Side-chain changes in a nanobody against SsaM

A site that combines a greasy helix face with a neighbouring strand poses two chemical problems: nonpolar side chains must be covered by shapes that fit, and polar groups need partners if they are to give up water. Here the site belongs to the bacterial secretion system apparatus protein SsaM, and the binder is a nanobody. All structures, and the effect of every change, are computed rather than measured.

The target sequence is: MDWDLITERNIQLFIQLAGLAERPLATNMFWRQGQYETYLNYHNGRIHLCQILKQTFLDEELLFKALANWKPAAFQGIPQRLFLLRDGLAMSCSPPLSSSAELWLRLHHRQIKFLESQCVHG

The starting nanobody is: EVQLVESGGGLVQPGRSLTLSCAASGSTSSNDIEGWYRQAPGKQRELVAAIYRTKTYYADSVKGRFTISRDNAKNSIYLQMNSLRPEDTALYYCARTPFENLNKTYWGQGTQVTVSS

Backbone model:
């Protein structure tokens, strides 16, 4: 473990607020909720948040929709990375050092909302 | 580093046509999504048309009137704009977006298209 008590509390608070299943804390954590996979990783004081919306069949229309719906202000200036995986559309970011669990929660929800708006449910 | 140079904008009457061109140079990739965006005064920039490999996309407002194409030999994309309307008036931007990172979109300088009597 290379984090302090403040970091530990922030991770615990994020998990609670996001409604994720509680589990032993680790530097790399993963949850599955329906078609969503949520990753929270910690390295050198930085949190990396990643959301993957799993899809059975993917095509370029997901990327075109993501580009068409891209709104830079929606993520509080935190750069987002978007990837088309074989079985999903993924979005990730690294919030600033010493950022709060509340910021992580807002980014988590905005990632989910953005991914939902791109996908055809089915 | 990617540099994009746009041309072809201008003032035209409603119902007429224009062709926009965008030449790319630098470290381009076949995995880049290439496209045209536009921004009218007071409005958000919107994606108008895009091309990725053999697939194309058009905003609903331009389907059937606009056509995007690519010339691989010239490393260029084009936007053929037919049946232009006053609401097509905007600053048009060429863009390239790496497949793996939407925040790394490269932009051209923009070319003005004005559709007015």
């Amino acid at each position: 473990m290379d984090w302090d008590l403040i970091t530990e509390r922030n991770i615990q608070l994020f998990i609670q607020l996001a409604g994720l299943a509680e589990r032993p804390l680790a530097t790399n954590m993963f949850w599955r909720q329906g078609q969503y996979e949520t990753y929270l990783n910690y390295h050198n004081g930085r949190i990396h948040l990643c959301q993957i919306l799993k899809q059975t069949f993917l095509d370029e229309e997901l990327l075109f929709k993501a580009l068409a719906n891209w709104k830079p202000a929606a993520f509080q200036g935190i750069p987002q990375r978007l990837f088309l995986l074989r079985d999903g559309l993924a979005m990730s970011c690294s919030p600033p050092l010493s950022s709060s669990a509340e910021l992580w929660l807002r980014l988590h929800h905005r990632q989910i909302k953005f991914l939902e708006s791109q996908c055809v449910h089915g | 580093e990617v540099q994009l140079v746009e041309s072809g904008g201008g003032l035209v009457q409603p119902g007429r046509s224009l062709t926009l061109s965008c030449a790319a140079s630098g470290s381009t990739s076949s995995n880049d999504i290439e496209g045209w965006y536009r921004q009218a005064p007071g409005k958000q920039r919107e994606l108008v048309a895009a091309i990725y490999r053999t697939k194309t996309y058009y905003a609903d407002s331009v389907k059937g009137r606009f056509t995007i194409s690519r010339d691989n030999a010239k490393n260029s994309i084009y936007l053929q704009m037919n049946s232009l309307r006053p609401e097509d008036t905007a600053l048009y931007y060429c863009a390239r977006t790496p497949f793996e990172n939407l925040n790394k979109t490269y932009w051209g300088q923009g070319t003005q298209v004005t559709v007015s009597s």

Numbering runs sequentially along each chain, not by an antibody scheme. Binder I33 in CDR1, framework L47, and A50, Y52, K55 and Y57 in CDR2 cover the target helix bearing E60, L63, F64, L67 and A68. CDR3 reaches from this helix to the target strand Q80 to L84. Each candidate is made from and compared with the template, the best design so far.

The first candidate combines Y52H and N101Y. Binder Y52 rests on target E60 and F64, while N101 grazes target R81 and L82. According to the prediction, the pair makes the binder no better or worse at holding the target. H52 keeps both contacts and hydrogen-bonds to E60, and Y101 lies against R81 and hydrogen-bonds to it, but binder T97 loses target L67. The new bonds may only repay the cost of displacing water. Neither change is kept.

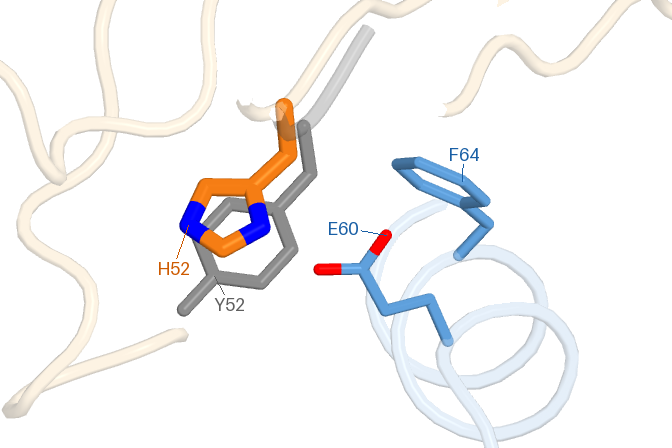
Y52H beside target E60 and F64, with the old side chain gray, the new one orange and target residues blue. Only one of the repeated predictions is pictured each time, with dashes for its possible hydrogen bonds; the description keeps to bonds found in a majority of the models.

I33Y comes with N101L. Binder I33 sits against target L63, F64 and L67, whereas N101 is peripheral. The modelled interaction loses much of its strength against the template. The candidate cannot be placed reliably, so its contacts are unknown. Tyrosine may crowd the helix, although the two changes are not separated.

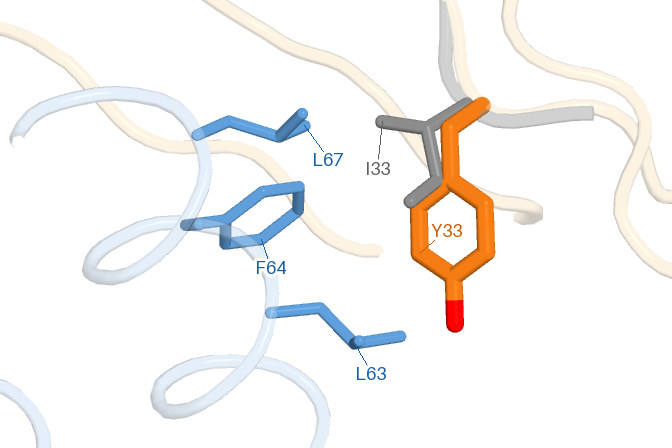
I33Y, laid onto the template's pose, with target L63, F64 and L67.

K55Y replaces a CDR2 lysine lying against target E60 and F64. In a word, the predicted result is worse. No dependable binding geometry emerges. One possibility is that the lysine's positive charge suits the acidic E60 in a way that a neutral ring cannot.

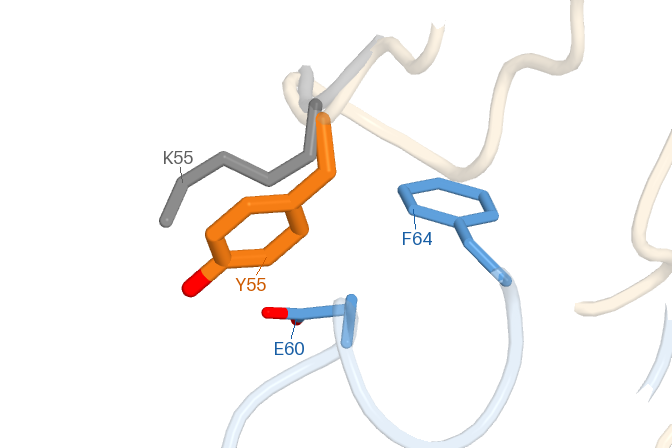
K55Y, overlaid on the template's pose, with target E60 and F64.

N101D puts a negative charge where the binder's asparagine skims target R81 and L82. The computed binding verdict is neutral, and the change is not kept. D101 rests against R81 without forming a salt bridge, which may be why the opposite charges bring no clear benefit.

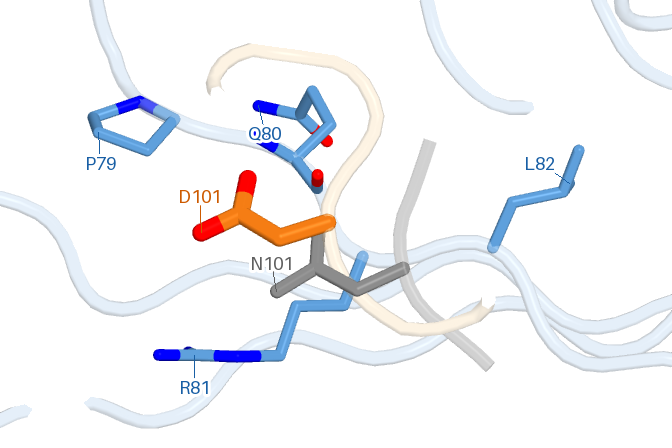
N101D beside target P79, Q80, R81 and L82.

A50Y and E100D are made together. Binder A50 touches target F64, and E100 in CDR3 only brushes target L82 and F83. In silico, affinity falls far below the template's. The candidate's placement is too uncertain to give contacts, but a tyrosine plausibly cannot fit where a methyl group already meets F64.

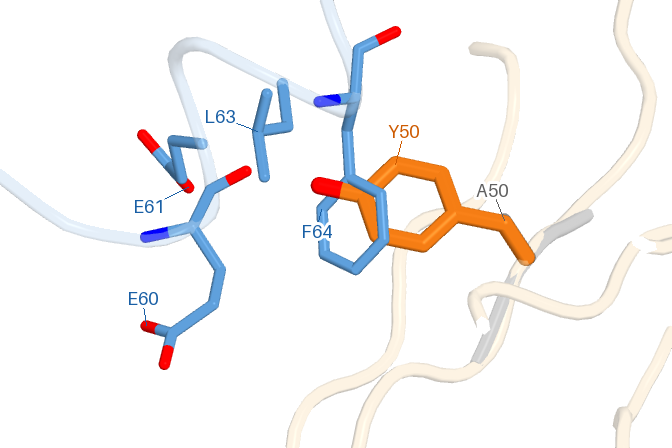
A50Y, superimposed on the template's pose, with target E60, E61, L63 and F64.

K55V puts a short, branched side chain in place of the lysine on target E60 and F64. The prediction makes this binder worse at holding the target. Valine still touches both residues, while binder N103 loses its hydrogen bond to the backbone of target Q80. As with tyrosine, removing the charge near E60 may contribute.

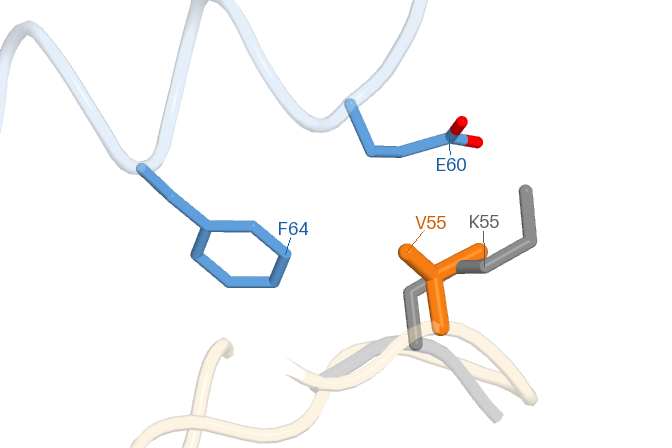
K55V with target E60 and F64.

N101Y is next paired with N103I. Binder N101 lies at the margin of target R81 and L82, and N103 hydrogen-bonds to the Q80 backbone. The predicted interaction loses strength against the template. Y101 leans on R81, I103 meets target W70, P72, G77 and P79, and binder L102 gains contact with W70. Isoleucine's side chain cannot hydrogen-bond, and the added nonpolar contact may not make up for that, though neither change is tested alone.

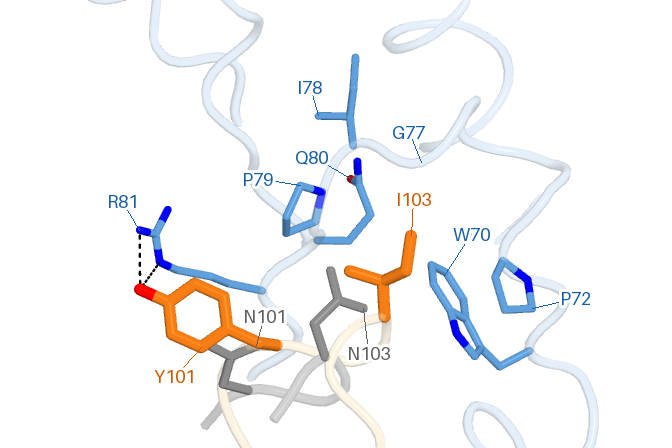
N103I and N101Y with target W70, P72 and the stretch from G77 to R81.

F99I replaces a CDR3 ring that spans target L63 and L84. The computed effect is best summed up as neutral, and the template stands. I99 retains L63 but no longer rests on L84, suggesting that an aromatic ring is not essential here.

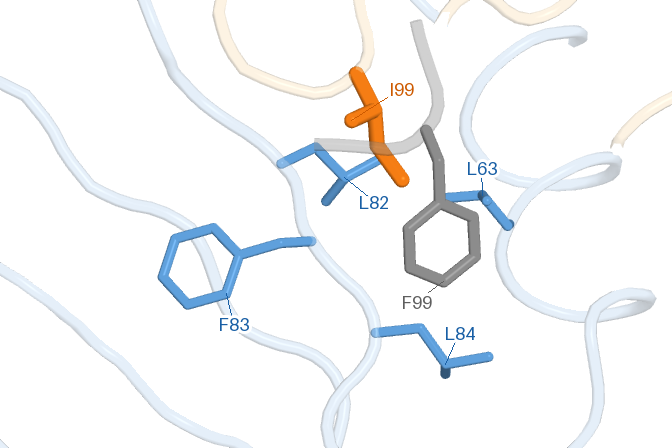
F99I among target L63, L82, F83 and L84.

E100D, now alone, shortens the acidic side chain that brushes target L82 and F83. The predicted verdict on binding is neutral, and glutamate stays. D100 makes only a glancing contact with F83. This tolerance points to A50Y as the likely cause of the earlier pair's large loss.

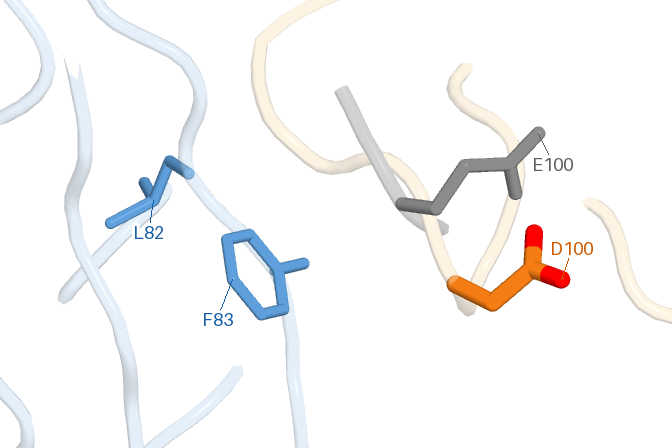
E100D beside target L82 and F83.

L102V trims a CDR3 leucine that touches target L67 on the helix and L82 on the strand. Computed affinity declines relative to the template. Valine keeps both neighbours and adds target W70, so the contacts alone do not explain the loss. The shorter side chain may fill the space less snugly.

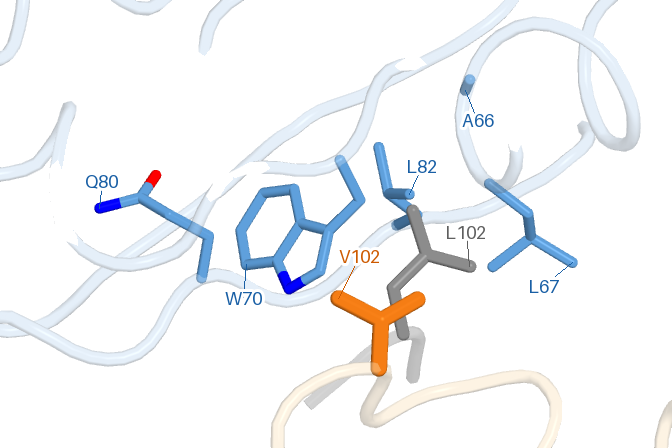
L102V among target A66, L67, W70, Q80 and L82.

E100P places proline where the binder's glutamate scarcely reaches target L82 and F83. According to the prediction, the binder becomes better at holding the target, and this candidate is the new template. P100 lies against F83 and forms a main-chain hydrogen bond with the L82 backbone, although binder N103 loses its bond to target Q80. Proline restricts backbone rotation and may hold CDR3 in a shape suited to the strand.

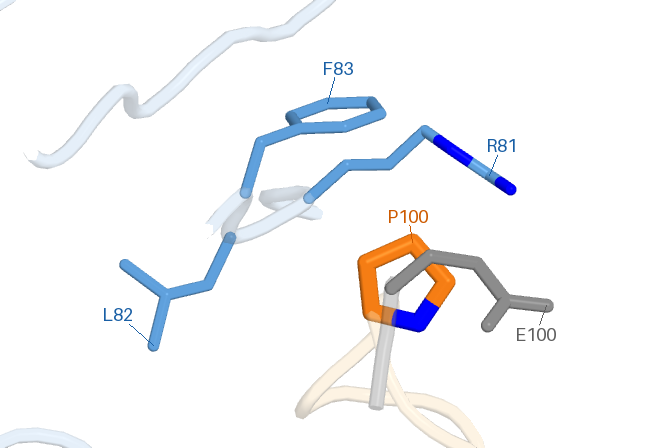
E100P beside target R81, L82 and F83.

L102W enlarges the leucine, which in this template touches target L67, W70 and L82. The modelled interaction is weaker than the template's. Tryptophan keeps those contacts and also reaches target L63 and A66. Since a smaller and a larger residue both fare worse, shape probably matters more here than extent of contact.

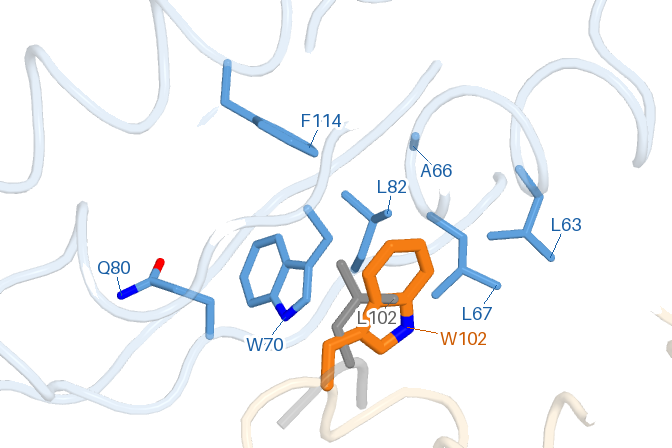
L102W among target L63, A66, L67, W70, L82 and F114.

N103S shortens an asparagine that now only grazes target W70, P79 and Q80. In a word, the prediction is better, and the change joins E100P in the template. S103 nestles against target W70, R81 and L82 and hydrogen-bonds to the backbone of Q80 and L82. Binder P100 gains a main-chain bond with target L84, and binder N101 settles on target F83. The small polar residue appears to let the loop lie closer along the strand.

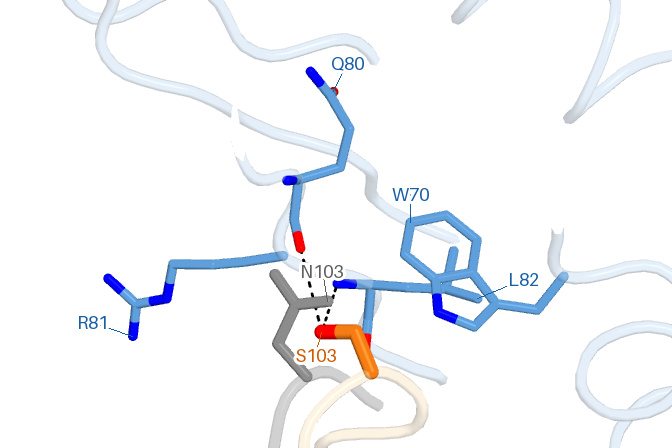
N103S, with the old binder laid onto the new pose, beside target W70, Q80, R81 and L82.

Y52W is combined with N101D. Binder Y52 now covers target E60, L63 and F64, and N101 touches target F83. The computed binding verdict is favorable, and both changes are carried forward. W52 covers the same residues with a broader ring, while D101 forms a salt bridge with target R81. Either could be responsible: N101D alone is neutral in the starting design, but the altered loop may now aim it better.

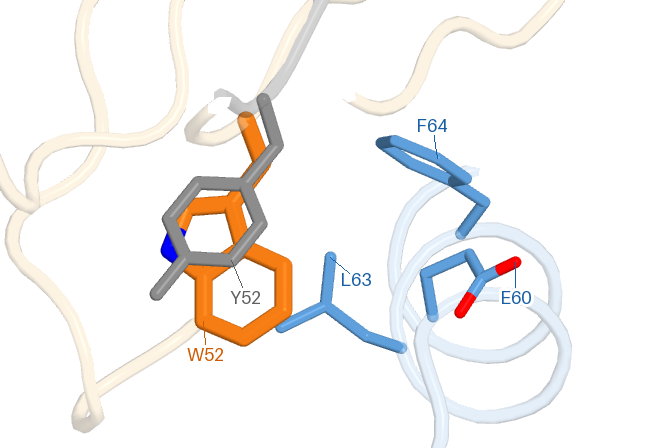
Y52W against target E60, L63 and F64.

I33V removes one carbon from a side chain now resting on target L63 and L67. In silico, affinity is on par with the template, which keeps isoleucine. Valine preserves both contacts, although binder S103 no longer presses against target L82. A slightly smaller aliphatic residue seems sufficient here.

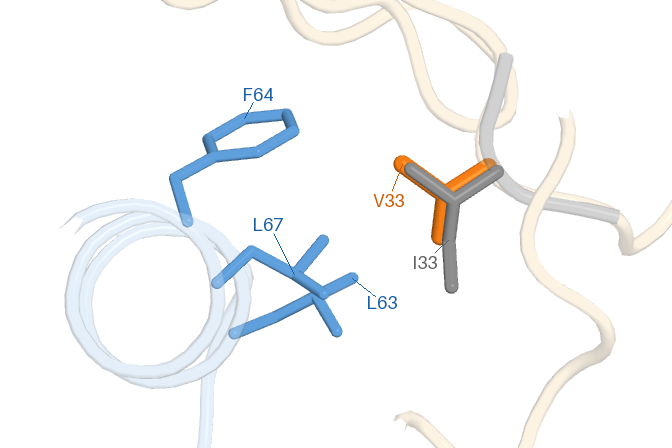
I33V with target L63, F64 and L67.

I51E introduces a charge at a CDR2 position that hardly reaches target F64. The binder is predicted to hold the target about as well as before, and the change is not kept. E51 is equally marginal to F64, which probably explains the indifference.

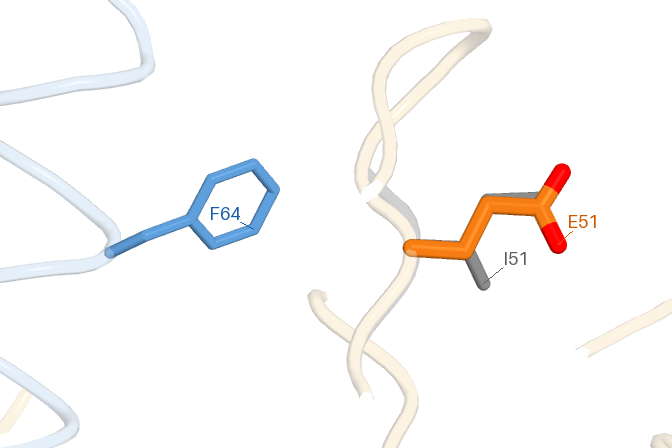
I51E near target F64.

K55L swaps the lysine on target E60 and F64 for a nonpolar side chain of similar bulk. The computed interaction loses strength against the template. Leucine touches the same two residues. Tyrosine, valine and leucine differ in shape but all lack the positive charge, so attraction to E60 is a reasonable inference, although no salt bridge is modelled.

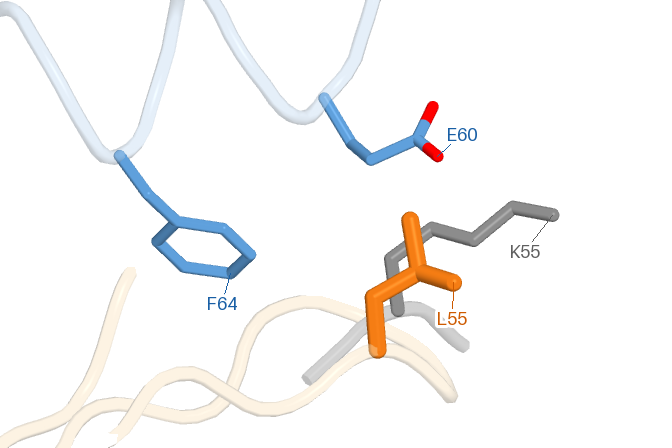
K55L with target E60 and F64.

The best design overall carries Y52W, E100P, N101D and N103S. It is predicted to bind far better than the starting nanobody, with moderate confidence in the modelled interface.

Its sequence is: EVQLVESGGGLVQPGRSLTLSCAASGSTSSNDIEGWYRQAPGKQRELVAAIWRTKTYYADSVKGRFTISRDNAKNSIYLQMNSLRPEDTALYYCARTPFPDLSKTYWGQGTQVTVSS

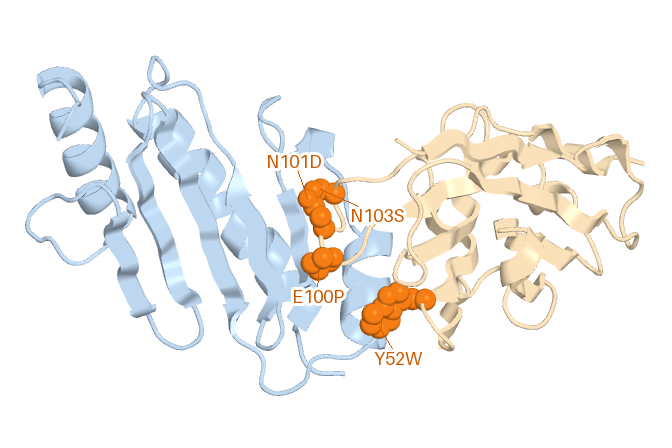
The final complex, with the target pale blue, the binder pale orange and the side chains from Y52W, E100P, N101D and N103S as orange spheres.

On the target helix, the predictions favor a fitted, largely nonpolar cover for L63, F64 and L67. The binder supplies isoleucine or valine at 33, a small residue at 50, a ring at 52 and lysine at 55 near target E60, with the untested L47 and Y57 alongside. Between helix and strand, binder position 99 accepts phenylalanine or isoleucine, while 102 prefers leucine.

Along the target strand, the predictions favor a CDR3 that hydrogen-bonds to the backbone of L82 and L84, with proline at binder position 100 and serine at 103. Aspartate at 101, facing target R81, is favored in company with tryptophan at 52. They argue against bulk at binder position 50 and probably 33, uncharged hydrophobic replacements at 55, shrinking or enlarging L102, and probably a nonpolar side chain at 103.